The site on the disulfide bond reductase DsbH from Bacteroidota poses a mixed chemical problem. Its loops present aromatic side chains and exposed backbone, while an adjoining helix carries acidic groups. A binder must cover the nonpolar surface without leaving polar groups buried and unpaired.

Target sequence (possibly one domain of the protein): MKWIVSCLLIFSVIAVKAQTSTPLDSSVWHSNYPAALEQAKETDKPLLMVFSGSDWCKPCIMLREQILVKPEFSDWARAHVVCVTLDFPSQKKNKLPQYQQQQNDSLAERFNPAGVFPLVVIIDKDENTLGTTGYKDITPVEYISELEKILNH

Starting binder, a nanobody of 122 residues: DVQLVESGGGSVQAGGSLRLSCAASGRTSSIQTMAWFRQAPGKEREFVVAIIRAIGRKSYADSVKGRFTISVDNAKDTVYLQMNSLKPEDTAVYYCAALFLADIRTTEYDYWGLGTQVTVSS

The predicted pose of the binder on its target:
Amino acid sequence: MKWIVSCLLIFSVIAVKAQTSTPLDSSVWHSNYPAALEQAKETDKPLLMVFSGSDWCKPCIMLREQILVKPEFSDWARAHVVCVTLDFPSQKKNKLPQYQQQQNDSLAERFNPAGVFPLVVIIDKDENTLGTTGYKDITPVEYISELEKILNH
Amino acid sequence: DVQLVESGGGSVQAGGSLRLSCAASGRTSSIQTMAWFRQAPGKEREFVVAIIRAIGRKSYADSVKGRFTISVDNAKDTVYLQMNSLKPEDTAVYYCAALFLADIRTTEYDYWGLGTQVTVSS
């Protein structure tokens, strides 16, 4: 009869507009490049830098959510590289402090002149580029295998 | 499912200025990079400038640096090219292009406009 009406739906509005913004593991990821470079020299490890647009770049968000936040990646990264995130947000509420914005812009001019997002750049402790890669729709273990090819060639 | 319409072309004497516009319509939310290219008669199409619309990161060809300025109005899905100190060598059809990825150095774009003529006379 007439009682059907209200099952209603509170849809949980799955936030169609919610940016998936899982934070990177702070025990693995630096945002300060000079400190990361110092750690790389002290531990004799290369740096893994990620150029990202955390609030506008869909493949950047996919790289983070599918690979960079996963335990398989974090465990591997702690053992093999020093990780640096270089974010370029577009929304006013996410604006970086000026010193960090200037750092990220300067590093992009050096290591990402083509303005590719996302871009993963691996450099040695003397700042020589060892290789680059981007987002790939693969598992964390497969992604690590690609990174190890860069590290071992 | 993206259309790009250029406007603002015309004739001008050397040293003059023109402002081109490119209005995007359709699935514009997927557009990450917008660019201008140009093609003079008998020459290959060449890159002029690109912008990543979300963050304003830009790259200009050396031949236009300092004279041309790209900007974007994201609310209108429109990109502009302000062309100052025009030279006869700037004579070309100017094309707007759009890309669903962020890359300001690629020449491979997903969508292209039909172009607008710019003529610079001495």

All structures here, and all gains, losses and ties, were computed rather than measured. Residues are numbered sequentially along each chain, not by an antibody scheme.

In the starting model, binder Q32 (CDR1), I52, A54 and I55 (CDR2) and A102 (CDR3) surrounded target W56. Binder residues 102 to 105 ran along target P113 to F117, and binder R57 (CDR2) hydrogen-bonded to the backbone of target N112. Each step changed the reference, the best design up to that point, and was compared with it.

## Step 1: D103F and D110N

In CDR3, D103 lay against target V116, while D110 had no steady target contact. Together, D103F and D110N were predicted to stabilize the complex, and the variant became the reference.

F103 stayed on V116, plausibly a better partner for a ring than for a carboxylate. Binder R57 exchanged target N112 for a salt bridge to target D105 and contact with F117. Binder I104 gained a backbone hydrogen bond to target G115 and lost its packing against A114. N110 made no steady contact, and neither change was tested alone.

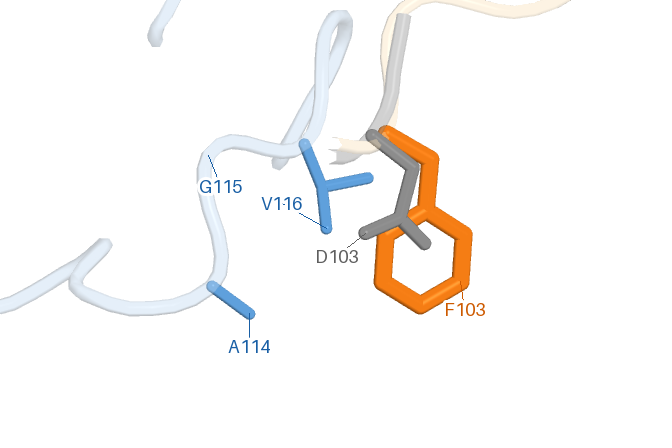
D103F beside target A114, G115 and V116, with the old side chain gray, the new one orange and target residues blue. These views use one predicted model apiece and draw its polar contacts as dashes; the text counts only contacts that most of the models share.

## Step 2: R57E

Binder R57 paired with target D105 and leaned on F117. Put simply, R57E was predicted to make the binder hold on far less tightly.

The variant could not be placed reliably and was dropped. A glutamate would probably be repelled by target D105 and nearby E109.

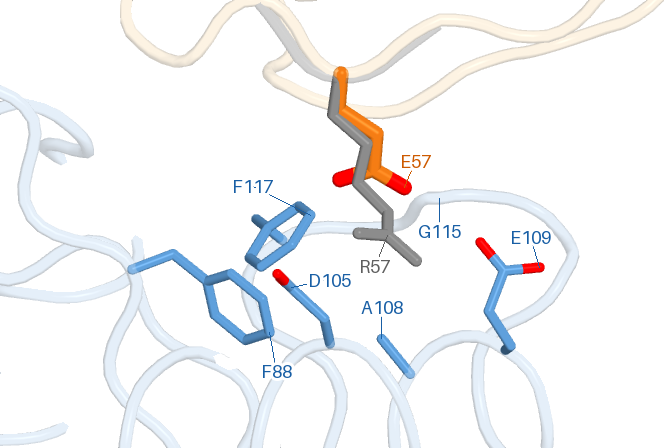
R57E overlaid on the earlier design's pose, with target F88, D105, E109 and F117.

## Step 3: I55H and R105N

Binder I55 nestled among target W56, F88, S90 and F117. Binder R105 touched target A114 and formed a backbone hydrogen bond with it. In predicted binding, the I55H and R105N variant fell far short of the reference.

No dependable pose emerged. A polar imidazole may suit the aromatic cluster poorly, but the effects of the two changes could not be separated.

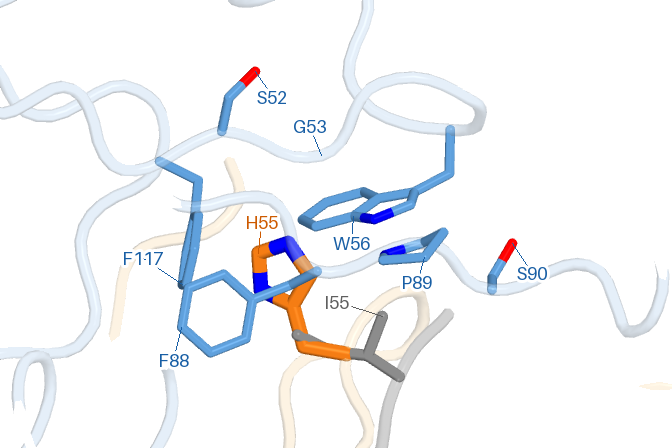
I55H overlaid on the earlier design's pose, among target W56, F88, S90 and F117.

## Step 4: I52R and I55P

Binder I52 rested on target W56 and F117, next to the cluster around I55. Given I52R and I55P, the model expected greatly diminished binding.

The binder's placement became uncertain. Arginine would bring charge to a nonpolar surface, and proline could distort CDR2; either might have been responsible.

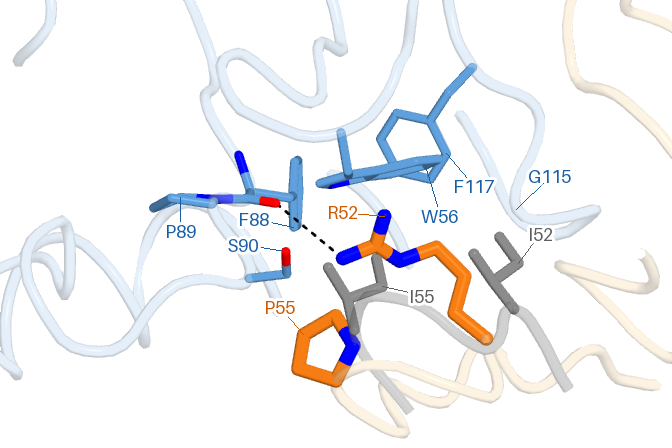
I52R and I55P near target W56, F88, S90 and F117.

## Step 5: I104W

Binder I104 lay against target G115 and made backbone hydrogen bonds to A114 and G115. The computed effect of I104W was to destabilize the complex, and the reference stood.

The binder adopted a different pose, with W104 only grazing target Y135. The indole was perhaps too bulky for a position so close to the target backbone.

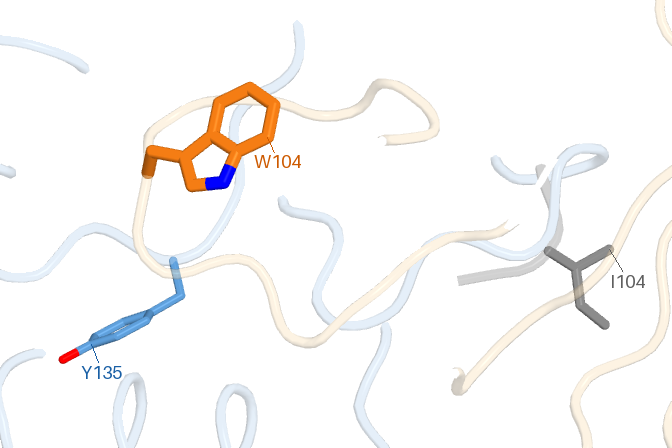
I104W and target Y135, with the old binder overlaid on the new pose.

## Step 6: F103P and R105K

Binder F103 covered target V116, and binder R105 adjoined target A114. With F103P and R105K, the binder was predicted to stick less tightly, and both were discarded.

The pose shifted, bringing P103 to target K58 and K105 to the fringe of target Y135, K136 and D137. Binder Q32 bonded to the backbone of target F117, and binder F47 reached target P113 and A114. However, binder I55 and R57 left F117, and binder A102 left W56. Proline may have disturbed the CDR3 backbone, although its role was not isolated.

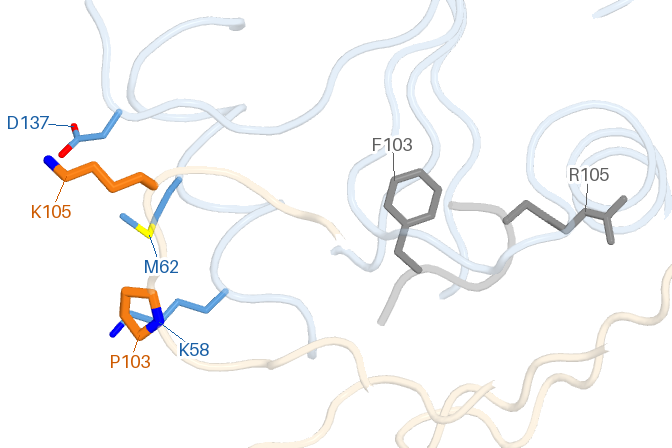
R105K and F103P with target K58, M62 and D137, the old binder overlaid on the new pose.

## Step 7: I52Y and A102V

Binder I52 and A102 both touched target W56 and F117, and A102 also shared a backbone hydrogen bond with F117. Modelled binding of the I52Y and A102V variant lagged far behind the reference.

No trustworthy pose was found. Both replacements added bulk against the same rings, which suggested crowding by one or both.

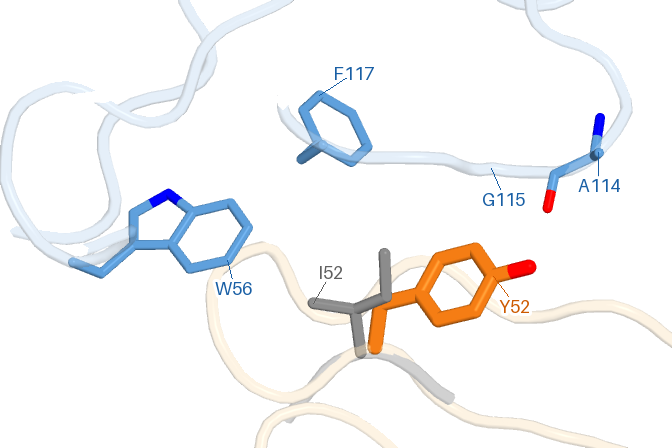
I52Y overlaid on the earlier design's pose, beside target W56, G115 and F117.

## Step 8: I55Q

I55Q replaced only the isoleucine amid target W56, F88, S90 and F117. The model anticipated much weaker binding.

The variant had no well-defined position on the target. An amide probably could not recover the cost of shedding water in these largely nonpolar surroundings.

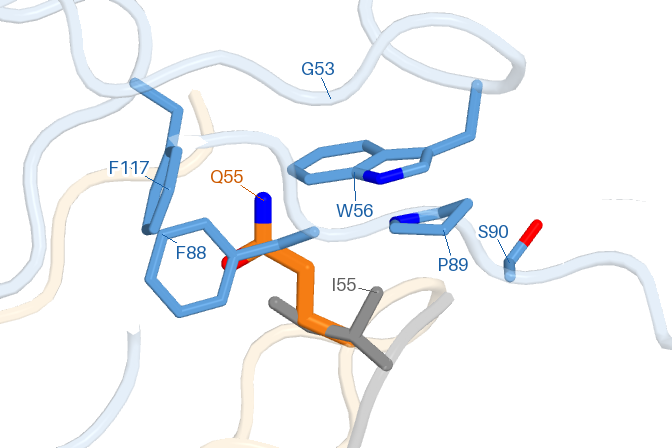
I55Q overlaid on the earlier design's pose, among target W56, F88, S90 and F117.

## Step 9: R57K

R57K kept the positive charge of the residue that spanned target D105 and F117. It was calculated to destabilize the complex severely.

K57 merely brushed target G115, with neither earlier contact retained. Charge alone thus seemed insufficient. Arginine's longer reach and flat guanidinium group may let it engage a carboxylate and a ring at once.

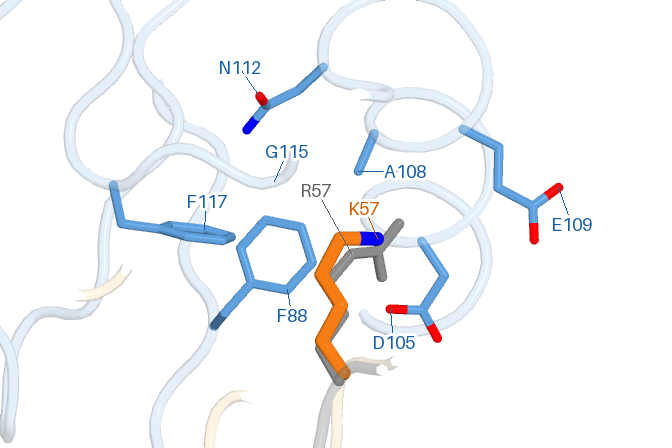
R57K near target D105, G115 and F117.

## Step 10: A54M and F103H

Binder A54 touched target W56, and binder F103 touched target V116. With A54M and F103H, the binder was predicted to stick about as well as before, so the reference was retained.

M54 kept W56 and extended to target S90. H103 kept V116 and hydrogen-bonded to the backbones of target A114 and G115. Meanwhile, binder I104 lost its bond to G115, and binder R57 gave up its salt bridge for the backbone of target N112. These gains and losses may have cancelled.

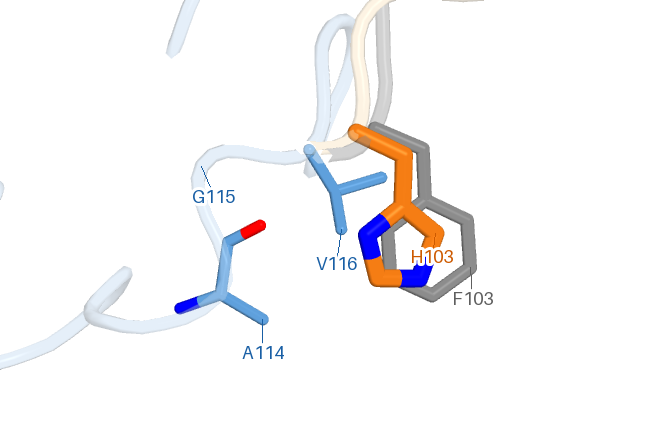
F103H beside target A114, G115 and V116.

## Step 11: I55V

I55V removed one carbon from the side chain contacting target W56, F88, S90 and F117. The variant's predicted binding was far inferior to that of the reference.

The model could not settle on a pose. Valine is also nonpolar and branched, so the likely shortfall was its reach into the cluster.

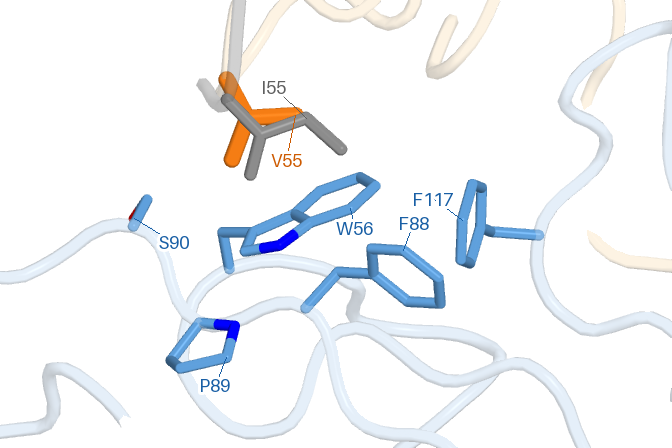
I55V among target W56, F88, S90 and F117.

## Step 12: I52K and I104Y

Binder I52 contacted target W56 and F117, while binder I104 was bonded to the backbone of target A114 and G115. Given I52K and I104Y, binding was expected to drop sharply.

Again no reliable pose resulted. Charge against the target's rings, bulk beside its backbone, or both could have contributed.

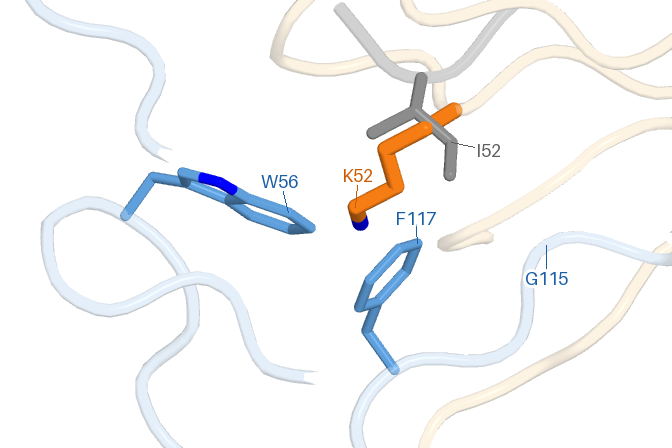
I52K near target W56, G115 and F117.

## Step 13: S30D and L101E

Neither binder S30 in CDR1 nor L101 in CDR3 had a steady target contact. S30D and L101E jointly stabilized the modelled complex, and this variant became the reference.

Neither new carboxylate touched the target steadily, so contacts did not explain the gain. Longer-range electrostatics or altered loop preferences remained possibilities.

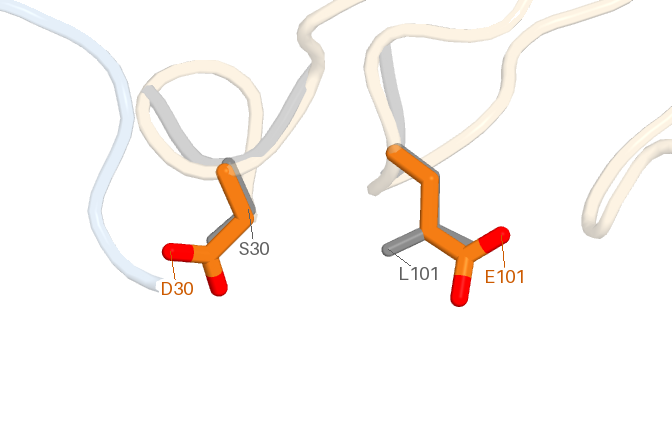
S30D and L101E, with no target residue close enough to be drawn.

## Step 14: I55L and R57W

Binder I55 still occupied the aromatic cluster, and binder R57 still paired with target D105 and touched F117. I55L with R57W was predicted to loosen the binder's grip, and neither was carried forward.

L55 retained target W56, F88 and F117 but lost S90. W57 lay against target F88, A108 and F117, and binder D30 formed a salt bridge with target K58. These contacts apparently did not make up for the lost bridge to D105, the altered shape at position 55, or both.

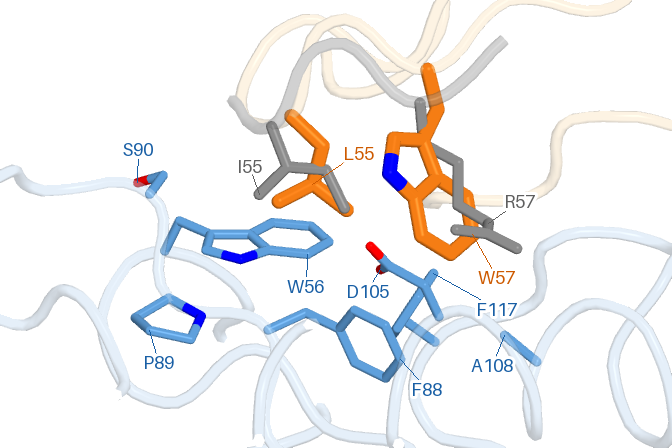
I55L and R57W with target W56, F88, D105, A108 and F117.

## Step 15: I104L

I104L exchanged the residue bonded to target A114 and G115 for its isomer. In predicted binding, the variant outperformed the reference and replaced it.

L104 kept the same backbone hydrogen bonds and still touched G115, so the contacts offered no explanation. Moving the branch point away from the backbone may have eased the fit.

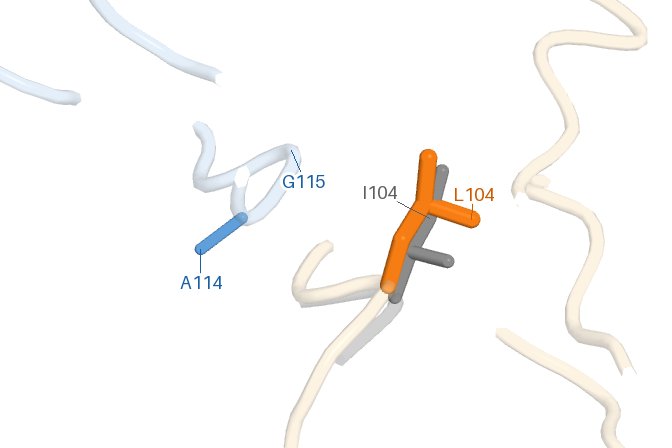
I104L beside target A114 and G115.

## Step 16: I55V and R105Y

Binder I55 now touched target W56, F88 and S90, and binder R105 remained bonded to target A114. For I55V with R105Y, the model foresaw much poorer binding, and the reference stayed.

The pose was unresolved. I55V alone had caused a large predicted loss in step 11, so little could be inferred about tyrosine.

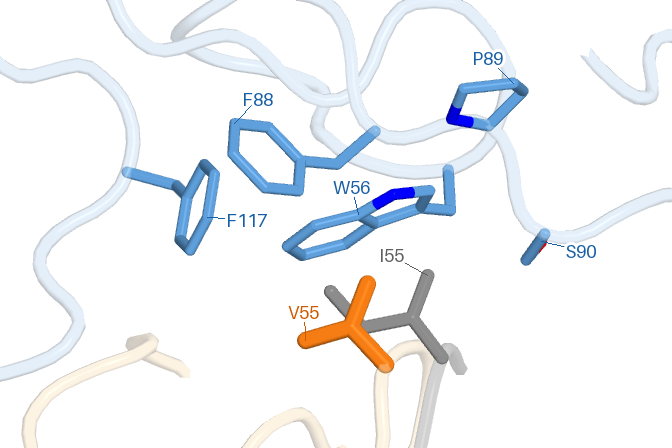
I55V near target W56, F88, S90 and F117.

## The resulting design

The best design came from step 15 and carried S30D, L101E, D103F, I104L and D110N. It was predicted to bind far better than the start, with a confidently modelled interface.

Final sequence: DVQLVESGGGSVQAGGSLRLSCAASGRTSDIQTMAWFRQAPGKEREFVVAIIRAIGRKSYADSVKGRFTISVDNAKDTVYLQMNSLKPEDTAVYYCAALFEAFLRTTEYNYWGLGTQVTVSS

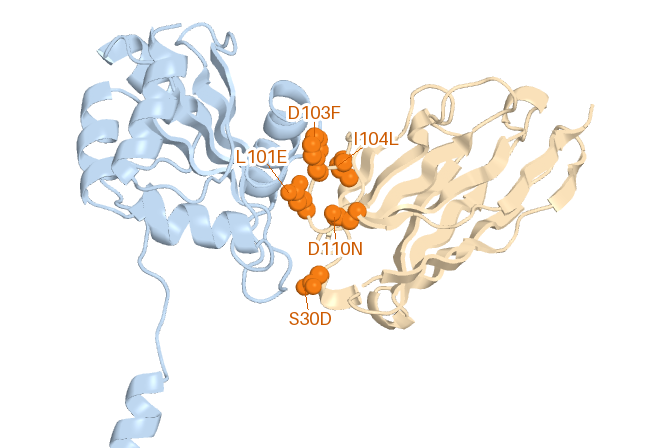
The whole final complex, with the target pale blue, the binder pale orange and side chains that differ from the start as orange spheres.

## What the target asks of a binder

The predictions favored close nonpolar packing around target W56, F88 and F117, supplied by binder I52, I55 and A102, with Q32 and A54 also meeting W56. The clearest preferences were isoleucine at binder position 55, over valine or glutamine, and arginine at 57, over lysine or glutamate, to reach both target D105 and F117.

In CDR3, they favored backbone pairing of binder 102, 104 and 105 with target F117, G115 and A114. Leucine suited position 104 better than isoleucine or tryptophan. A ring at 103 suited target V116, although phenylalanine and histidine were only assessed alongside other changes. Acidic residues at binder 30 and 101 were favored as a pair, for unclear reasons.

On evidence from combined changes only, the predictions also argued against charge or bulk at binder position 52, enlargement of A102, proline at 55 or 103, and replacement of R105.